# A minibinder against Cas2

The target is the CRISPR-associated endoribonuclease Cas2 from Dethiosulfovibrio salsuginis.

Target sequence: MIGMKSFYLVGYDIVSDKRRSKVASIMESFGYRVQYSLFECRLDRRDFGSMVKQLAPYVDKGQGDSIRIYRLCEACVSKAMYYGACPDPWERPEIII

Starting binder sequence: MLKLIEANSDEDMAILTFEKENGDKLLVIAWKEGDSYELDIIAVNGKPVDGEVSYDLEDFKAIASKLGISADEVYKKVKEVFNR

In silico complex, binder last:
């Protein structure tokens, strides 16, 4: 039995183009890009830990890099509202303007 | 001796940054499971620790010893974070 998955919204602001490209590449393996630096992930504890571990070398706090991780309950996720050309990688029943 | 310099937590998970006396920084994830904790040392000075994530207690102690870190001090601080 795999562990219970949680929804994570992951955004980053990475100063270096090189580090930012690597961060994006790592995030592609854990979730779906929904904006340039914003990913939606569904991860169990093991995969979440692996993601943080892989990201750690590419976040330089001294240079002003940051990553924000929001762990959201499914009820909160189901209330998400979209406007414009928004991908919905989880095939939710509707998109509301 | 370890100093907890940063902590982000919810009811059952914490991401912790510790600083050793020599200035090295450790990134740790803690998961609360009832009255026990599952701990992962993720990185030292931003460099990932070798191996897979999700250590049991014996694996954590072995990794901590290898890195010159007191596992007991880490557990003590983790308990304080979840019981604030």

Every structure and outcome here comes from prediction, and no affinity has been measured.

## The binder's loops and third strand

The first variant puts glutamate in place of the binder's Gly51 and leucine in place of Glu52. The thing to know about this pair is that it leaves the predicted interaction about as strong as before. Gly51's backbone hydrogen bond to target Lys53 and Glu52's salt bridge to target Arg46 both disappear, which suggests that neither is essential. The starting design remains the reference, against which the next variant is made and judged.

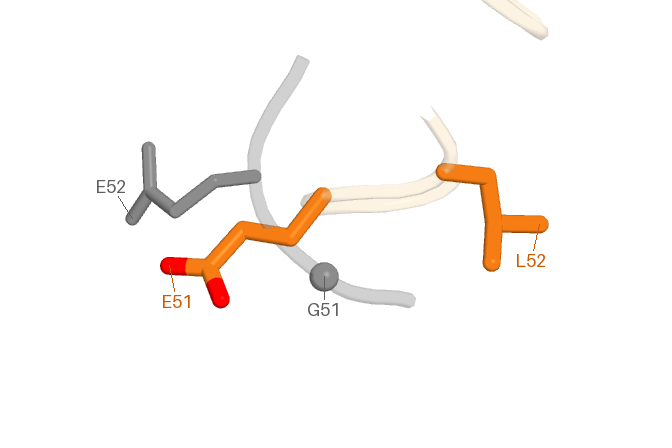
Glutamate in place of Gly51 and leucine in place of Glu52, with the old binder laid onto the new pose and no target residue near enough to draw; close-ups show old side chains gray, new ones orange and target residues blue. These views use one predicted model apiece and draw its polar contacts as dashes; the text counts only contacts that most of the models share.

Next come tryptophan in place of Glu6, asparagine in place of Asp10, leucine in place of Ala43 and serine in place of Glu52. The model suggests that these leave affinity lower than before. The variant cannot be placed reliably, so its contacts are unknown. The three replaced acids pair with target Lys61, Arg71 and Arg46 in the reference. Losing them together could be costly, but no single edit can be blamed.

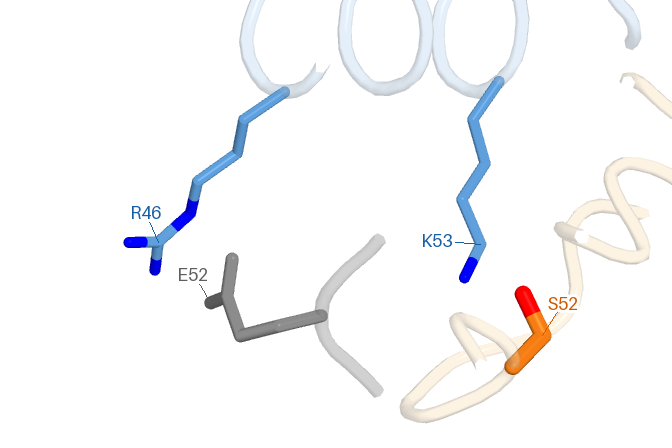
Serine in place of Glu52, laid onto the earlier design's pose, with target Arg46 and Lys53.

Against the reference, glutamine in place of Leu27 is predicted to make a poorer binder. Leu27, on the third strand, only grazes target Val52, and the variant's placement is uncertain. So light a contact explains little, though a polar amide may suit this nonpolar spot badly.

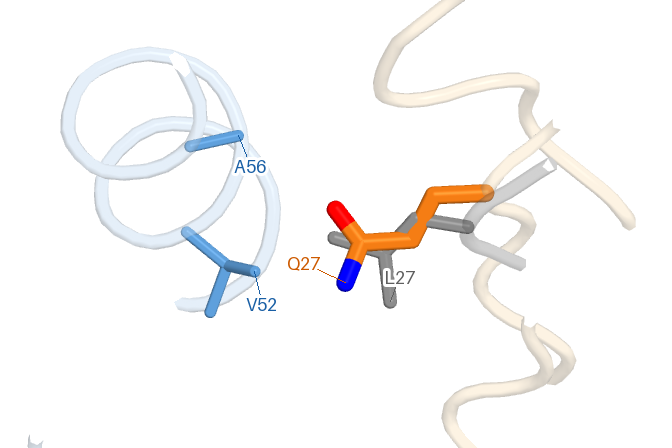
Glutamine in place of Leu27, with target Val52 and Ala56.

Phenylalanine in place of Trp31 appears highly beneficial to predicted binding. Tryptophan lies against target Arg45 and Phe48, while phenylalanine keeps only Arg45. Nearby, binder Met13 gains target Tyr8, and binder Ile29 trades target Phe48 for Gly49. Perhaps the smaller ring lets the sheet settle more comfortably against the target's helix. This variant becomes the reference.

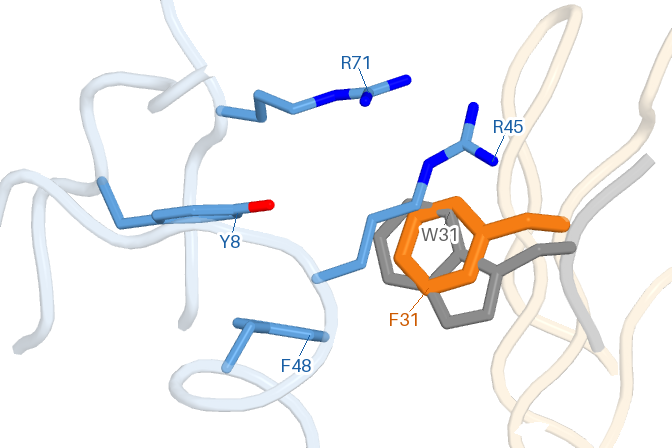
Phenylalanine in place of Trp31, with target Tyr8, Arg45, Phe48 and Arg71.

## Along the target's helix

The next variant has valine in place of Ile15, glutamine in place of Glu38, proline in place of Gly46 and phenylalanine in place of Tyr55. The thing to know about this set is that it greatly weakens the predicted interaction. No dependable complex emerges. In the reference, Glu38 forms a salt bridge with target Arg45, and Tyr55 hydrogen-bonds to that residue's backbone. The edits remove Glu38's charge and Tyr55's hydroxyl, shorten a side chain touching target Phe48 and stiffen a loop; any of these could matter.

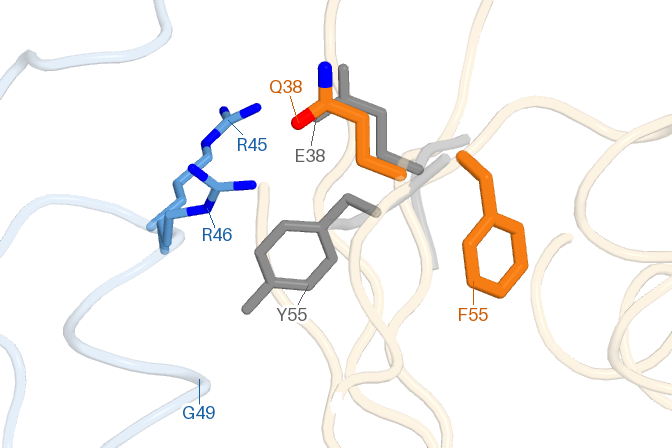
Phenylalanine in place of Tyr55 and glutamine in place of Glu38, laid onto the earlier design's pose, with target Arg45, Arg46 and Gly49.

The model suggests that isoleucine in place of Pro48 leaves affinity much lower than before. The binder's proline rests against target Lys53 and Pro57, whereas the variant finds no convincing position. Isoleucine is also nonpolar, so the proline probably contributes through its ring shape or its restraint on the loop's backbone.

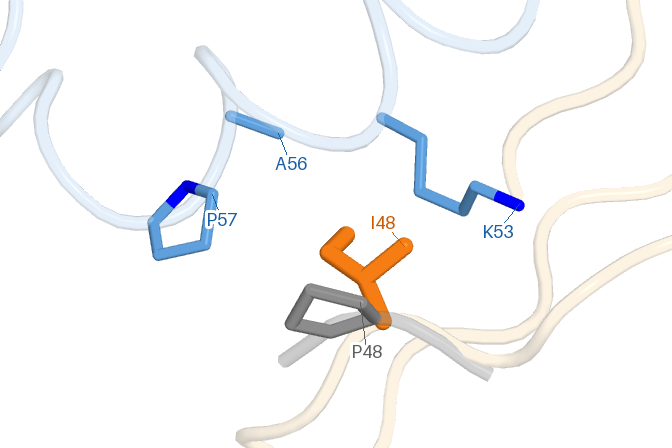
Isoleucine in place of Pro48, with target Lys53, Ala56 and Pro57.

Another variant combines asparagine in place of Asp12, phenylalanine in place of Ile15, valine in place of Ile42 and alanine in place of Asp50. Against the reference, it is predicted to be a far poorer binder. Asp12's salt bridge to target Arg71 dwindles to a faint contact. Phe15 reaches target Val52 as well as Phe48, Val42 lets go of that valine, and position 50 still just brushes target Lys53. Binder Met13 and Ile29 also lose target Tyr8 and Gly49, respectively. The missing charge and the bulkier ring are both plausible causes.

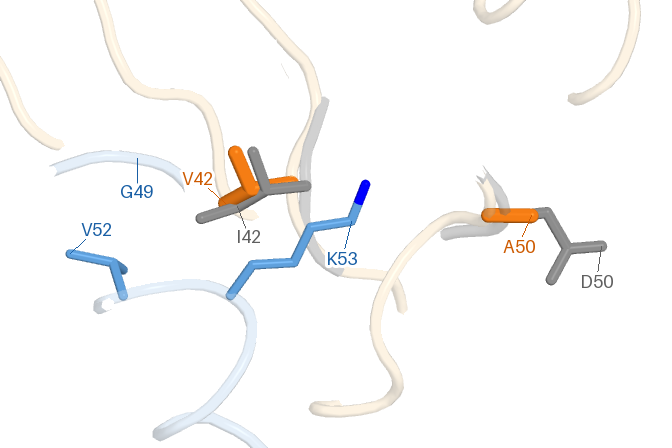
Valine in place of Ile42 and alanine in place of Asp50, with target Gly49, Val52 and Lys53.

## The sheet facing target Phe48

Tryptophan in place of Met13, together with lysine in place of Phe31, appears severely detrimental to predicted binding. The model cannot settle on a complex. Met13 fits among target Tyr8, Phe48 and Arg71, where tryptophan may be too large, and lysine would bring a positive charge to where Phe31 meets target Arg45.

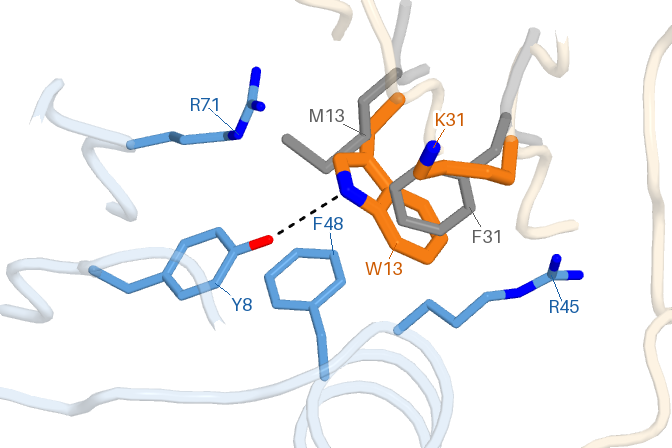
Tryptophan in place of Met13 and lysine in place of Phe31, with target Tyr8, Arg45, Phe48 and Arg71.

The thing to know about histidine in place of Phe31, paired with isoleucine in place of Val53, is that it weakens the predicted interaction. Histidine still meets target Arg45, while Ile53 keeps target Gly49 but loses target Lys53. The contacts of binder Met13 with target Tyr8 and binder Ile29 with target Gly49, which arrived with Phe31, vanish. A more polar ring may seat the sheet less well, though the loop edit could also be responsible.

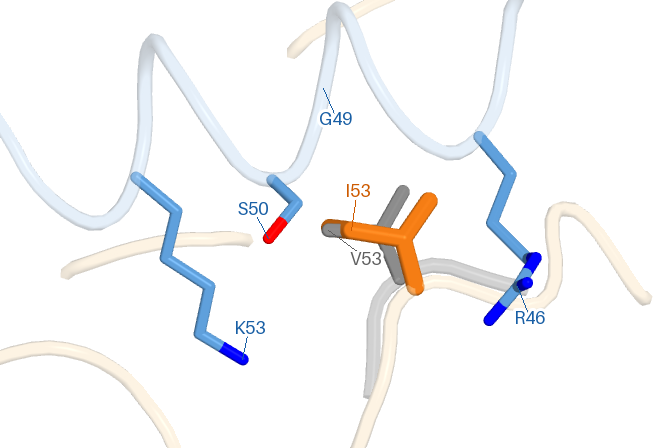
Isoleucine in place of Val53, with target Arg46, Gly49, Ser50 and Lys53.

The model suggests that valine in place of both Ile29 and Ile42 leaves affinity higher than before. Position 29 exchanges target Gly49 for Phe48 and keeps target Val52, while position 42 retains only target Lys53. Binder Leu27 now presses on target Val52, and Phe31 reaches target Phe48. Valine suits a strand as isoleucine does, and being one carbon smaller it may let its neighbors close in. Both edits pass into the new reference.

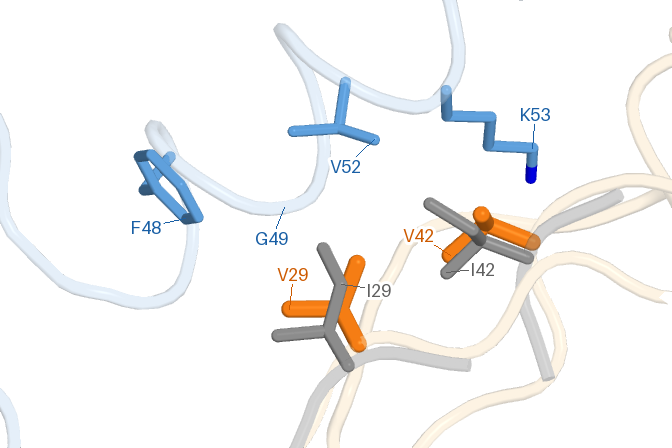
Valine in place of Ile29 and Ile42, with target Phe48, Gly49, Val52 and Lys53.

Against the reference, glutamate in place of Pro48 is predicted to make a far poorer binder. Proline's contacts with target Lys53 and Pro57 give way to an uncertain placement, even though an acid might in principle pair with that lysine. As with isoleucine, the likely loss is proline's shape or rigidity.

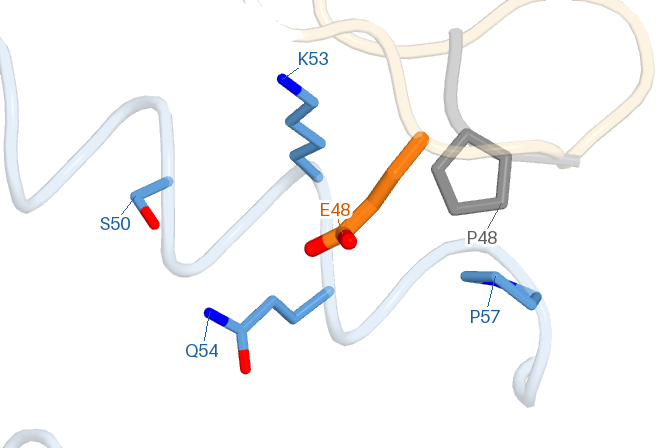
Glutamate in place of Pro48, with target Ser50, Lys53, Gln54 and Pro57.

Tryptophan in place of Phe31, with isoleucine in place of Val42, appears strongly detrimental to predicted binding. These edits restore two starting residues, replacing the ring against target Arg45 and Phe48 and the valine against target Lys53. The resulting complex is too uncertain to read, but the outcome fits the idea that this face of the sheet tolerates little extra bulk.

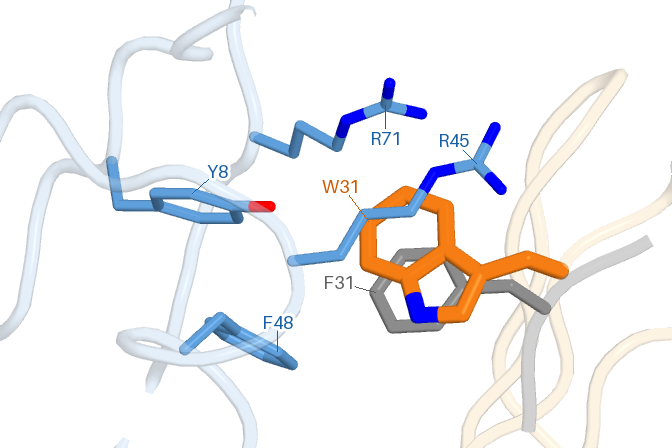
Tryptophan in place of Phe31, with target Tyr8, Arg45, Phe48 and Arg71.

## The charged rim

The thing to know about glutamine in place of Glu6 is that it weakens the predicted interaction. The first-strand glutamate forms a salt bridge with target Lys61, which glutamine hardly reaches. The two side chains are almost the same size, so the charge is probably what counts.

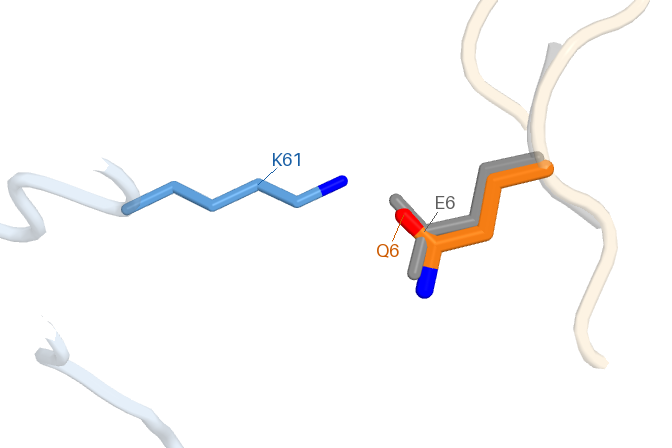
Glutamine in place of Glu6, with target Lys61.

The model suggests that tryptophan in place of Asp10, with leucine in place of Val49, leaves affinity much lower than before. Asp10's salt bridge to target Arg71 and Val49's backbone hydrogen bond to target Lys53 are lost, and the binder sits differently. Its Glu11 takes over target Arg71, its Asp12 moves to target Arg45, and its Met13 leaves target Tyr8 and Arg71 for Val52. The new salt bridges apparently cannot make up for the original fit.

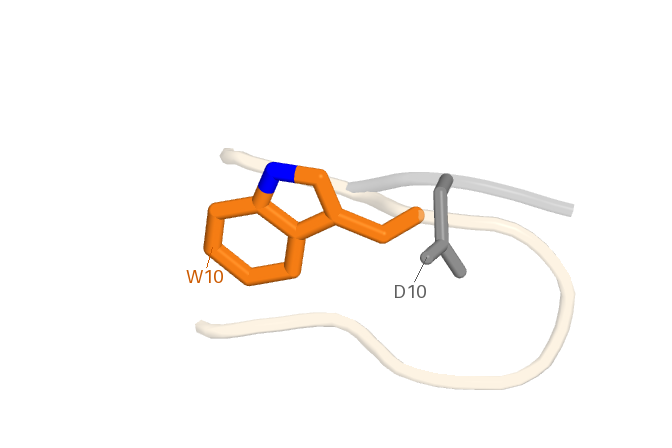
Tryptophan in place of Asp10, with the old binder laid onto the new pose and no target residue near enough to draw.

Against the reference, aspartate in place of Glu52 is predicted to leave binding essentially unchanged. The shorter acid keeps the salt bridge to target Arg46, so side-chain length seems to matter little here. The reference keeps its glutamate.

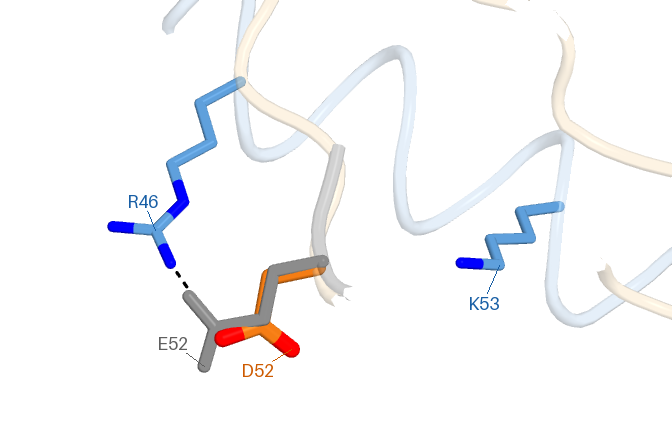
Aspartate in place of Glu52, with target Arg46 and Lys53.

## The central strands and outlying positions

Aspartate in place of Glu11, isoleucine in place of Met13, aspartate in place of Glu52 and lysine in place of Asp56 together appear beneficial to predicted binding. Ile13 keeps methionine's partners, target Tyr8, Phe48 and Arg71, and Asp52 still pairs with target Arg46. Positions 11 and 56 have no lasting hold on the target before or after. Binder Ile15 gains target Val52, and binder Val53 gains target Ser50. A stiffer, strand-favoring isoleucine could tighten the fit, but its effect is not isolated. All four edits enter the new reference.

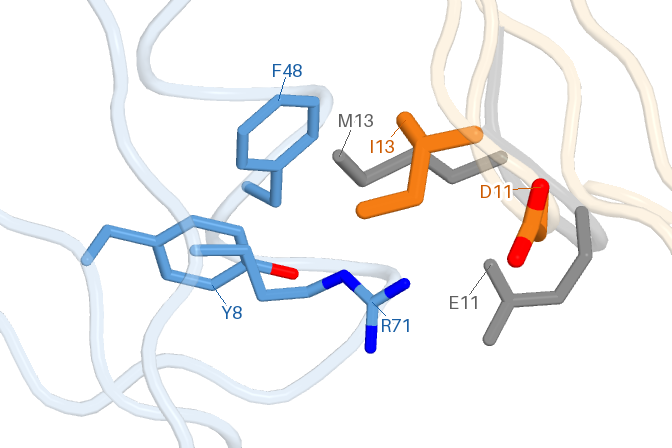
Isoleucine in place of Met13 and aspartate in place of Glu11, with target Tyr8, Phe48 and Arg71.

Next are alanine in place of Ile13, tryptophan in place of Ile15, isoleucine in place of Leu27 and arginine in place of Glu33. The thing to know about this combination is that it sharply weakens the predicted interaction. Alanine loses all of Ile13's contacts, and Trp15 keeps target Val52 but abandons target Phe48 for Ile69. Arg33 sets a positive charge beside target Arg45, where there was a salt bridge. Position 27 still skims target Val52 and Ala56, and binder Asp11 replaces Asp12 at target Arg71. Both poorer packing and repulsion probably contribute.

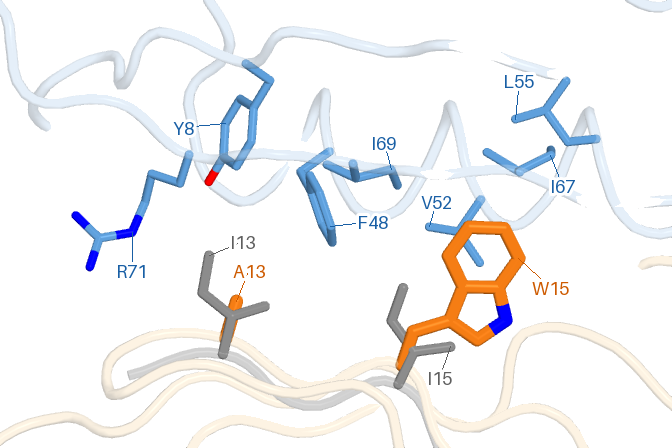
Tryptophan in place of Ile15 and alanine in place of Ile13, with target Tyr8, Phe48, Val52, Ile69 and Arg71 among the residues drawn.

The model suggests that leucine in place of Phe31 leaves affinity far lower than before. Leucine touches target Gly49 instead of Arg45 and Phe48, and the binder changes position. Its Asp10 loses target Arg71 and its Ile13 loses target Tyr8 and Arg71, despite new contacts with target Lys53, Ala56 and Lys61 elsewhere. Nonpolar character alone seems insufficient: a flat ring can lie against both an arginine and another aromatic ring.

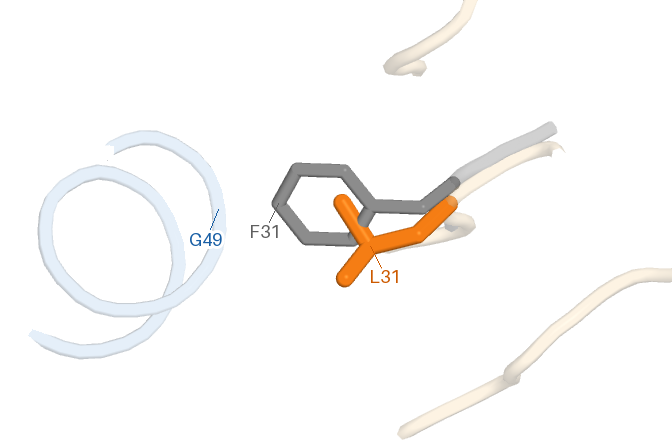
Leucine in place of Phe31, with the old binder laid onto the new pose and target Gly49 drawn.

Against the reference, aspartate in place of Asn22, with methionine in place of Lys77, is predicted to leave binding about where it was. Neither the loop position nor the one in the binder's second helix engages the target consistently, before or after. The reference stands.

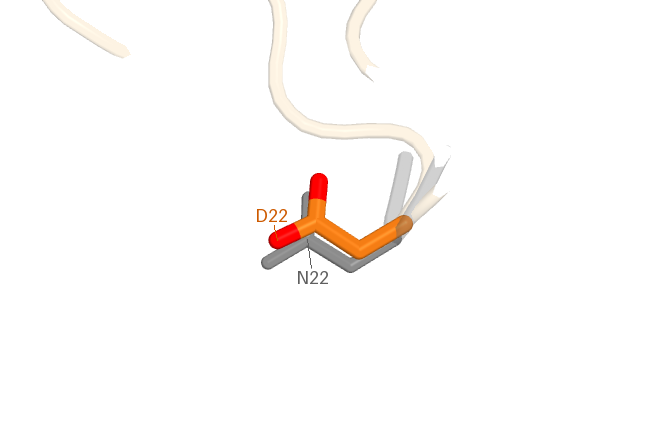
Aspartate in place of Asn22, with no target residue near enough to draw.

## The interface as a whole

The best design overall carries Asp11, Ile13, Val29, Phe31, Val42, Asp52 and Lys56. It is predicted to bind far better than the start, with a confidently modelled interface.

Final binder sequence: MLKLIEANSDDDIAILTFEKENGDKLLVVAFKEGDSYELDIVAVNGKPVDGDVSYKLEDFKAIASKLGISADEVYKKVKEVFNR

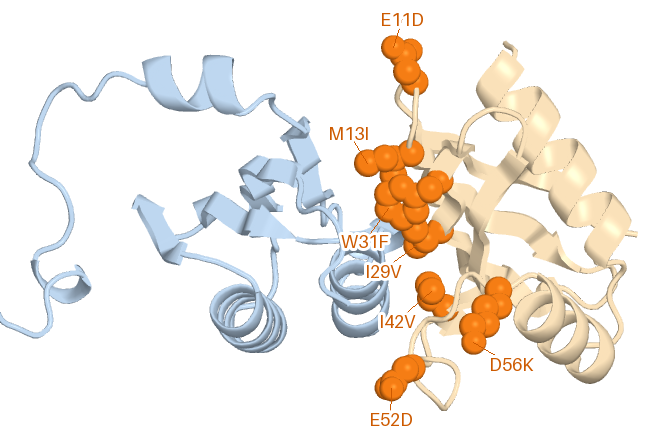
The whole final complex, with the target pale blue, the binder pale orange and side chains that differ from the start as orange spheres.

The predictions favor a compact nonpolar face over target Phe48, Gly49 and Val52, extending to Tyr8. The best-supported choice is phenylalanine at binder position 31, against target Arg45 and Phe48, where both tryptophan and leucine fare much worse. Around it they favor isoleucine at 13 and 15 and valine at 29 and 42, although that evidence comes from combined edits. They also favor keeping Leu27 and, especially, the binder's Pro48 against target Lys53 and Pro57.

Around this core, the predictions favor acids facing the target's positive charges: Glu6 for Lys61, Asp10 and Asp12 for Arg71, and Glu33 and Glu38 for Arg45, whose backbone also bonds to binder Tyr55. Of these, only Glu6 is tested alone. The acid at binder position 52 looks more negotiable. The predictions argue against replacing the proline or neutralizing Glu6 and, less directly, against large rings at 13 or 15, losing the acids near target Arg71, and placing positive charge beside target Arg45.